Side-chain recognition between a helical minibinder and a Mucilaginibacter response regulator

The starting design is a 77-residue minibinder that lays two helices against a response regulator from Mucilaginibacter. The target sequence shown may be a single domain of that protein. Nothing here rests on measured binding: every structure and every effect is a prediction.

Target sequence: MIHFRTERVLLVAPNIFSVQILANNKQIRHITSVDRVFPAIYEMAPHMIIFDYDYLSQDMERILRRIRTNPYYNKIKICCFKSGQSRKIDSLLKVLGVNHVIYKDDLQHPTKETISHVKSILDSTVTDLLVNASF

Starting design: GFDEEIFESFLREIHERINALRDLLEELIEENEEDGDEDEEDRELINMLRRQLAAVIEQRRSFLDYRDRVEEAQRRQ

Predicted starting complex, target first:
């Protein structure tokens, strides 16, 4: 008997997250290496991928193109978090297939409105993971 | 198996992405020309967008060719 549908999340970022939150939420897989991205997508079939843009930057364009030109991966929701707003970079990420951009500056000094907005994009668990991260 | 609905949906999305890439590329080129001084960061973005656009167009062609081969094989049965 299935009680909940659990959305699987692949998180590609440096090692800045709470070990406790990750250990308690096995639907979230955290990797720190670019060469693990596509093996992880194949292995877990994530519903969402979250990228730390500042960490990956030069590799983001190739990664996004490879995901969005694969008909079996094209439906995966893609979120990026990055230091702050940049009109040209944010526009580029959207055109390359990023669905949502979230700013680290907003997460480091979160307001009630910021938390609500991020929760509407992500779930509460992933939001807590990001808010408690050591950016 | 070939899933025509997945591939047709994908082809529509790739077409929309090509159009979005063209629009952003045009916007950046126009801004760079209006400034009179070229920004090296903008030039690098323009070059990357050109490569991306070419790659996505070629991928679209590859999928259209694949669809044609599948349709031909089905007709022969």

At one end of the interface, the binder's Ile6, Phe7, Phe10 and Phe63 gather around a target loop containing Pro71. In the middle, the binder's Ala20, Leu21, Leu24, Met48 and Leu49 cover a nonpolar patch formed by the target's Leu92 and Val95, while its second helix runs past the target's Glu61, Arg65 and Thr69. At the other end, acidic binder residues meet the target's Arg87 and Lys88. Each candidate is made from, and compared with, the current lead, which is initially the starting design.

1. The replacement E27G is predicted to destabilize the complex. In the current lead, Glu27 on the binder's first helix forms a salt bridge with the target's Arg87, whereas glycine keeps no lasting contact with the target. Losing the charge pair is the likely cost, although glycine also tends to loosen a helix, and the two effects cannot be separated here. Glu27 stays.

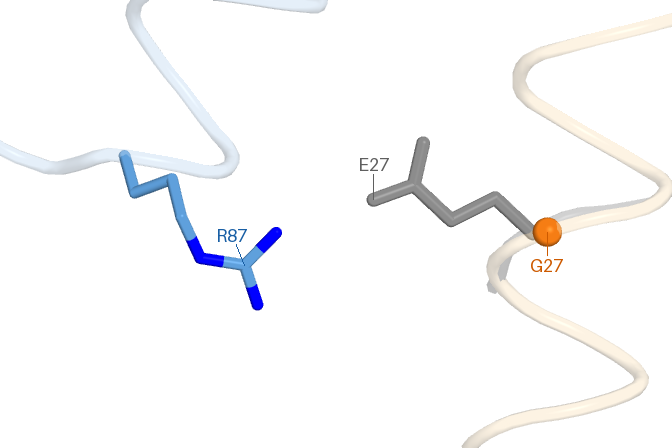
The E27G site beside target Arg87, with the old side chain in gray, the new residue in orange and the target's residues in blue. Dashes in these pictures mark polar contacts in a single prediction; the text follows the consensus of the predictions, so the two can differ.

2. With F7Y and E31R together, the modelled interface deteriorates severely. Both positions lie on the binder's first helix, where Phe7 rests against the target's Pro71 and Glu31 pairs with its Arg87. The candidate cannot be placed reliably on the target, so its new contacts are unknown. An arginine facing Arg87 would turn attraction into repulsion, and tyrosine adds a polar hydroxyl to a nonpolar contact. Either could be responsible, and neither is kept.

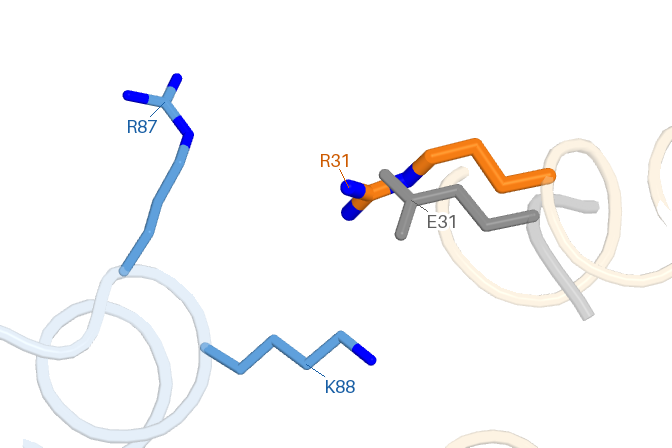
The E31R replacement, shown with target Arg87 and Lys88.

3. F10Y is strongly disfavored by the calculation. Phe10, on the binder's first helix, nestles against the target's Thr69, Asn70, Pro71 and Asn74, and with tyrosine in its place no dependable binding mode emerges. Since the two side chains differ only by a hydroxyl, the site appears to fit the plain phenyl ring closely, perhaps offering neither room nor a hydrogen-bond partner for the extra group. The current lead is unchanged.

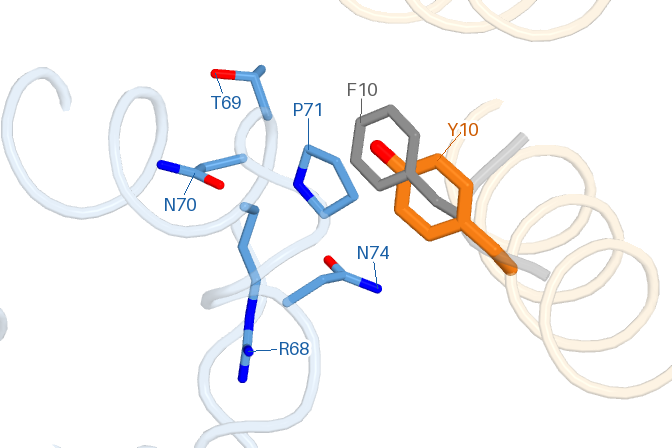
The F10Y replacement beside the target stretch from Arg68 to Pro71, together with Asn74.

4. Combining G1F with F10L is expected to reduce affinity sharply. Gly1, at the binder's flexible tip, only grazes the target's Tyr72, while Phe10 occupies the loop site just described. The model finds no convincing arrangement for this candidate. Leucine is hydrophobic but lacks the broad, flat face that a ring presents to proline and neighboring backbone. That makes it the likelier cause, though the added phenylalanine at the tip cannot be cleared. Both replacements are dropped.

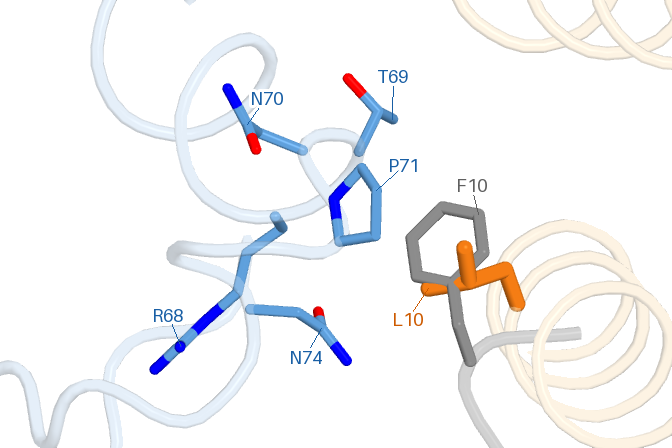
The F10L replacement, with target Arg68, Thr69, Asn70, Pro71 and Asn74.

5. The pair F10I and I14L is predicted to diminish binding greatly. The binder's Ile14 sits one helical turn beyond Phe10 and merely brushes the target's Thr69. Again, the candidate's position on the target is too uncertain to give contacts. Isoleucine, branched close to the backbone, is probably a poor match for the space a phenyl ring fills, but this pairing does not reveal what I14L does by itself. The current lead stands.

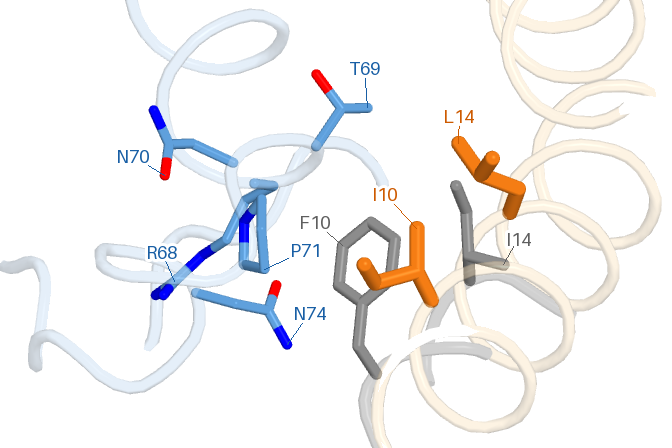
The F10I and I14L replacements near target Arg68, Thr69, Asn70, Pro71 and Asn74.

6. F10M, made alone, is predicted to destabilize the complex severely. The close fit of the binder's Phe10 against the target's Pro71 loop gives way to a model with no trustworthy placement. Methionine is nonpolar, similar in volume and flexible enough to suit many pockets, so hydrophobicity alone seems insufficient. Taken together, the variants at this position suggest a need for the shape of an unsubstituted aromatic ring. Phe10 is retained.

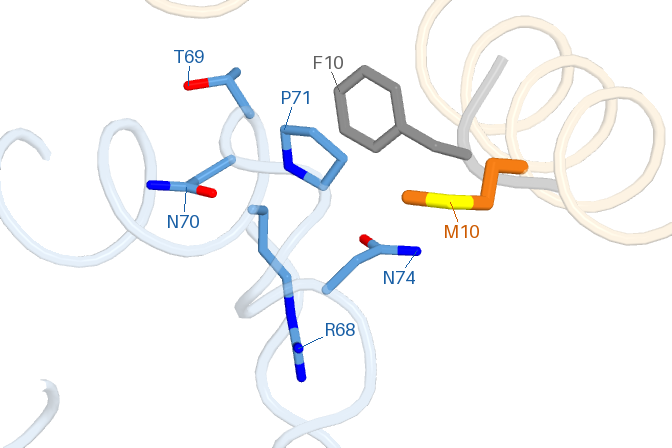
The F10M replacement against target residues Arg68 to Pro71 and Asn74.

7. The calculation disfavors the candidate carrying L21N and A55G. On the binder's first helix, Asn21 still reaches the target's Val95 as leucine did, but it sets a polar amide against a nonpolar surface. On the second, Gly55 retains only a trace of alanine's contact with the target's Arg65. The binder's Ala20 also leaves Val95, and its Gln52 loses a hydrogen bond to the backbone of the target's Glu61. Poorer packing and a less stable helix could both contribute, and neither replacement is adopted.

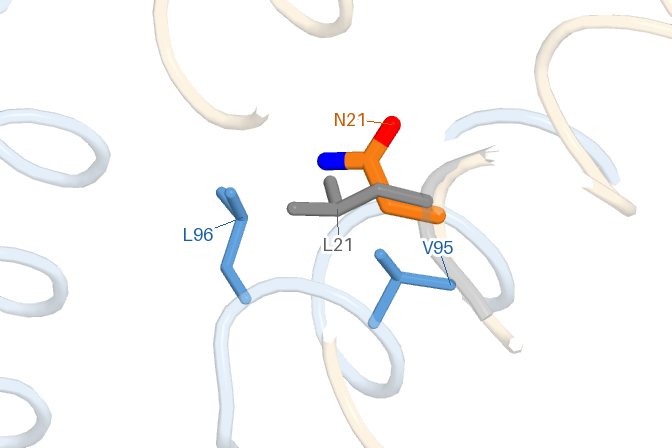
The L21N replacement, shown with target Val95 and Leu96.

8. The modelled interface deteriorates markedly with F63M. Phe63, on the binder's second helix, lies against the target's Pro71, but methionine makes no steady contact. The binder's Ile6 loses its hold on Pro71 as well, and the bond from Gln52 to the backbone of the target's Glu61 disappears. These wider losses suggest that the ring helps organize this end of the binder in addition to touching the target. Phe63 remains.

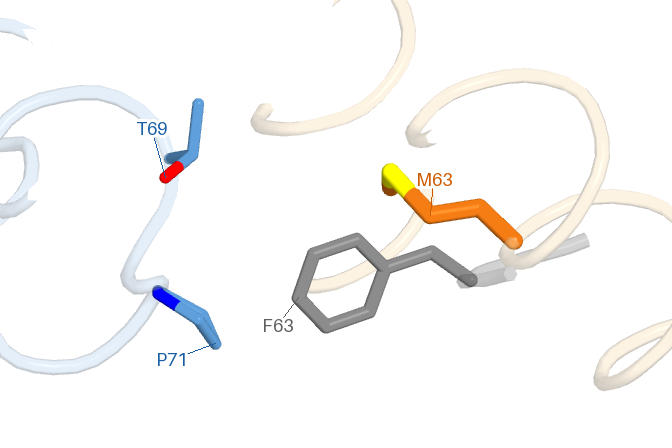
The F63M replacement near target Thr69 and Pro71.

9. Q52S is expected to enhance affinity. Gln52, on the binder's second helix, hydrogen-bonds to the target's Glu61, including its backbone, and lies against Arg65 and Leu96. Serine keeps a hydrogen bond and close contact with Glu61 but gives up the rest. Meanwhile, the binder's Leu45 gains contact with the target's Ile89, and its Val56 with Arg65. A shorter side chain plausibly lets the helix settle more snugly while still satisfying the carboxylate. This candidate becomes the current lead.

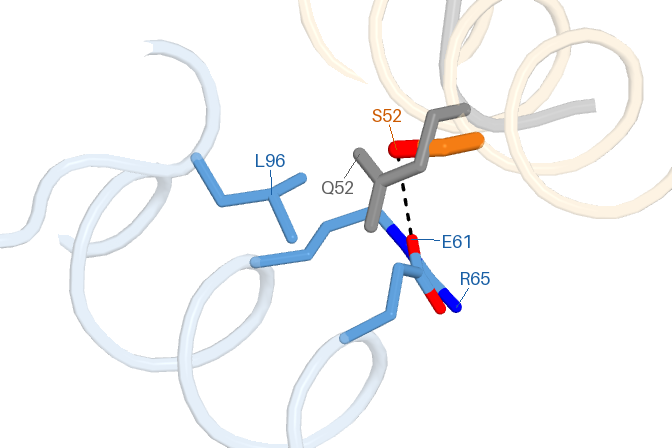
The Q52S replacement among target Glu61, Arg65 and Leu96.

10. Together, M48H and Q59S are predicted to diminish binding. Both lie on the binder's second helix. Met48 spans the target's Glu61 and Leu92, whereas histidine reaches only Glu61; Ser59 touches the target's Thr69, as glutamine did. The binder's Arg17 gains contact with the target's Leu96, but Asp42 no longer nestles against Lys88, and Leu45 leaves Ile89. Reduced nonpolar coverage around Leu92 and Ile89 is a reasonable explanation, though the blame cannot be divided between the replacements. Neither is carried forward.

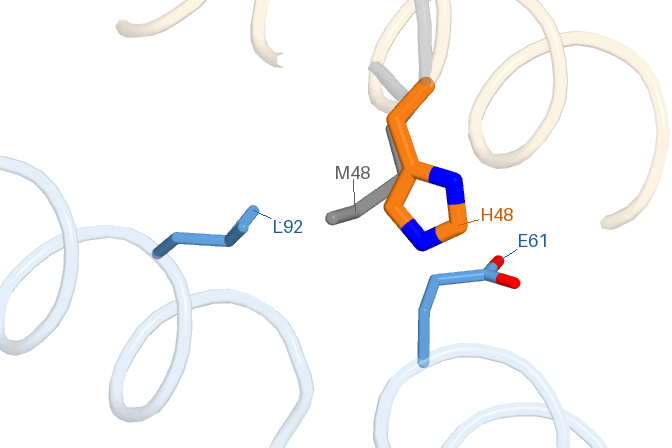
The M48H replacement, with target Glu61 and Leu92.

11. L21I with V56N leaves predicted affinity essentially unchanged. The binder's Ile21 preserves leucine's contact with the target's Val95, while Asn56 gives up valine's contact with Arg65 and only skims Thr69. Elsewhere, the binder's Glu31 gains a salt bridge to the target's Lys88, and Leu45 shifts from Ile89 to Leu92. Against this, the Glu13 salt bridge to the target's Lys75 and the Ser52 hydrogen bond to Glu61 are lost, and the binder's Arg51 approaches the like-charged Arg65. Gains and losses appear to cancel, and the current lead is kept.

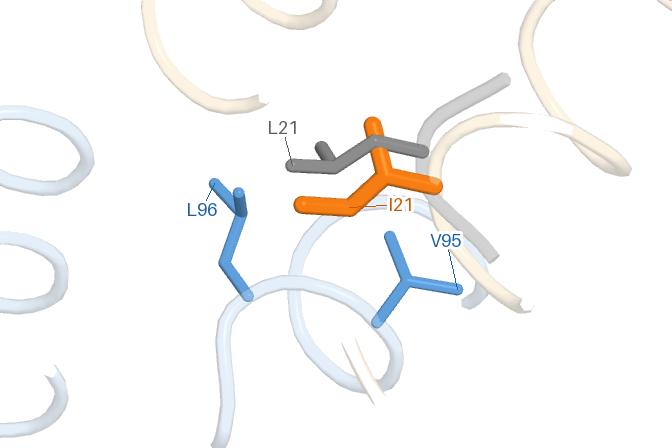
The L21I replacement beside target Val95 and Leu96.

12. S9D is neither favored nor disfavored by the calculation. Ser9, on the binder's first helix, hydrogen-bonds to the target's Lys75 in the starting design but hardly reaches it in the current lead. Aspartate forms a salt bridge with that lysine. The new pair may add little because it competes with water at the edge of the interface, and because the binder's Glu13 already offers Lys75 a partner. The replacement is not adopted.

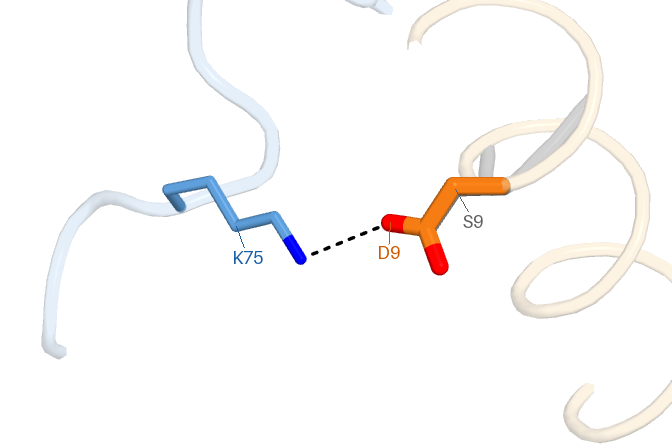
The S9D replacement facing target Lys75.

13. R17A is expected to reduce affinity. Arg17, on the binder's first helix, lies along the target's Arg68 despite their shared positive charge, and alanine is too short to maintain any contact. Arginines can pack together through their aliphatic stems and flat guanidinium groups, and that packing apparently outweighs the repulsion here. Nearby like charges are therefore not always a defect. Arg17 is retained.

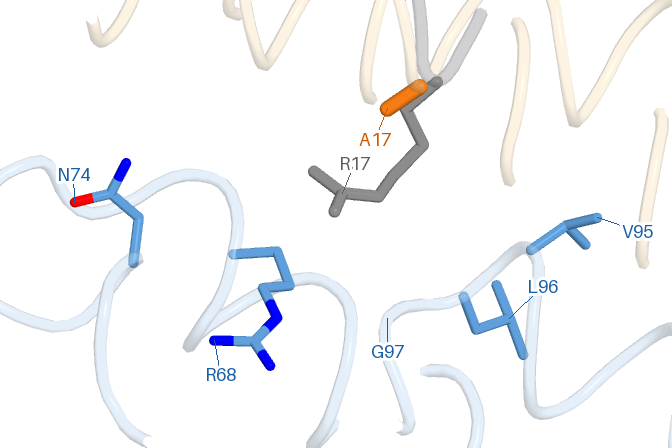
The R17A replacement, with target Arg68, Asn74, Val95, Leu96 and Gly97.

14. S52K is strongly disfavored by the calculation. The binder's Ser52 hydrogen-bonds to the target's Glu61, and with lysine there the binder has no reliable placement. Although lysine could in principle pair with that glutamate, it would also bring a long, positively charged chain close to the target's Arg65. With serine ahead of glutamine and lysine far behind, the site seems to prefer a small, neutral hydrogen-bond donor. Ser52 stays.

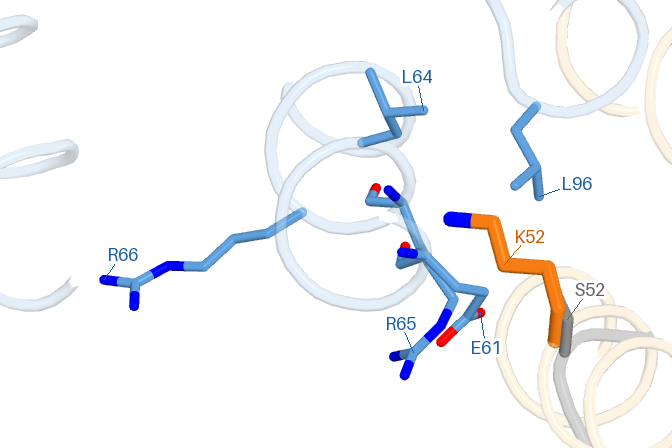
The S52K variant laid onto the current lead's pose, with target Glu61, Leu64, Arg65, Arg66 and Leu96.

15. The combination of I14L and Q59F is predicted to boost binding. On the binder's first helix, Ile14 has no persistent target contact in the current lead, while Leu14 lightly touches the target's Arg68 and Thr69. On the second, Phe59 takes over glutamine's contact with Thr69, and the binder's Phe63 ceases to rest on Pro71. The ring may cover the threonine's methyl group better, and leucine may suit the helix better, but the contacts explain the gain only partly and neither replacement can be credited alone. Both enter the current lead.

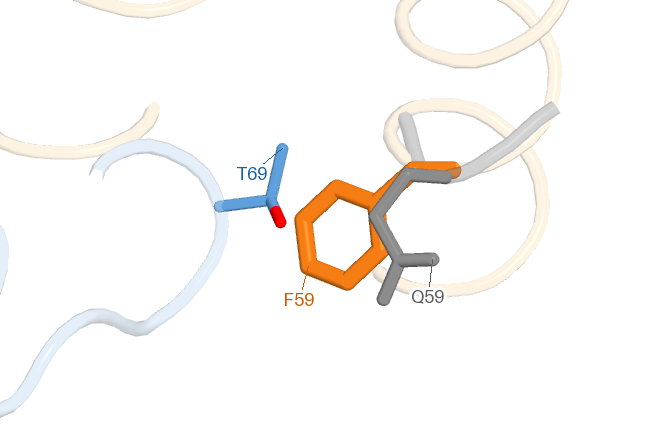
The Q59F replacement against target Thr69.

16. When E13Y and F59H are introduced, the modelled interface deteriorates. Glu13, on the binder's first helix, hydrogen-bonds to the target's Asn74 and forms a salt bridge with Lys75; tyrosine trades these for packing against Arg68 and Asn74. His59 still meets the target's Thr69, though with a smaller, more polar ring, and the binder's Leu14 moves into firmer contact with that threonine. The cost may lie in the lost polar bonds, the change of ring, or both. Neither replacement is kept.

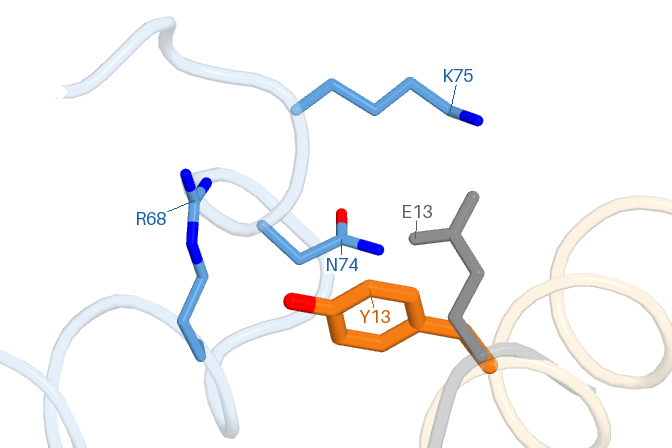
The E13Y replacement, with target Arg68, Asn74 and Lys75.

The best design overall is candidate 15, which carries I14L, Q52S and Q59F. It is strongly favored over the starting design by the calculation, and its interface is modelled with confidence.

Final design: GFDEEIFESFLRELHERINALRDLLEELIEENEEDGDEDEEDRELINMLRRSLAAVIEFRRSFLDYRDRVEEAQRRQ

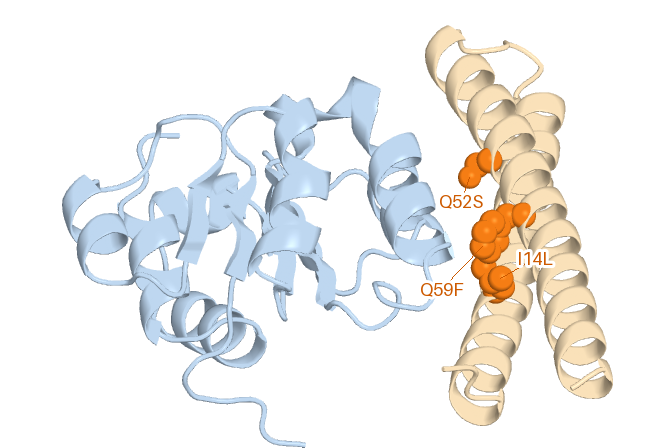
The whole final complex, with the target in pale blue, the binder in pale orange and the side chains that differ from the start as orange spheres.

The predictions favor, above all, phenylalanine at binder position 10 against the target's Pro71 loop, with Phe7 alongside. They also favor keeping Phe63, possibly for structural support, since its direct contact is absent from the final model. In the middle of the interface, nonpolar binder side chains at 20, 21, 24, 45, 48 and 49 cover the target's Ile89, Leu92 and Val95. Binder position 52 is best served by a small, neutral donor facing the target's Glu61, and Leu14 and Phe59 are favored as a pair near its Thr69.

Around this core, the preferred models keep the binder's Arg17 along the target's Arg68 and place acidic residues opposite the other basic groups: Glu13 at Lys75, Glu27 and Glu31 at Arg87, and Asp42 at Lys88. An extra salt bridge from position 9 brings no predicted benefit. The calculations argue against every substitute tried for Phe10, methionine at 63, lysine at 52, and trimming the side chains at 17 or 27. Less certainly, because these replacements come in pairs, they also discourage polar residues over the target's nonpolar patch and a positive charge facing its Arg87.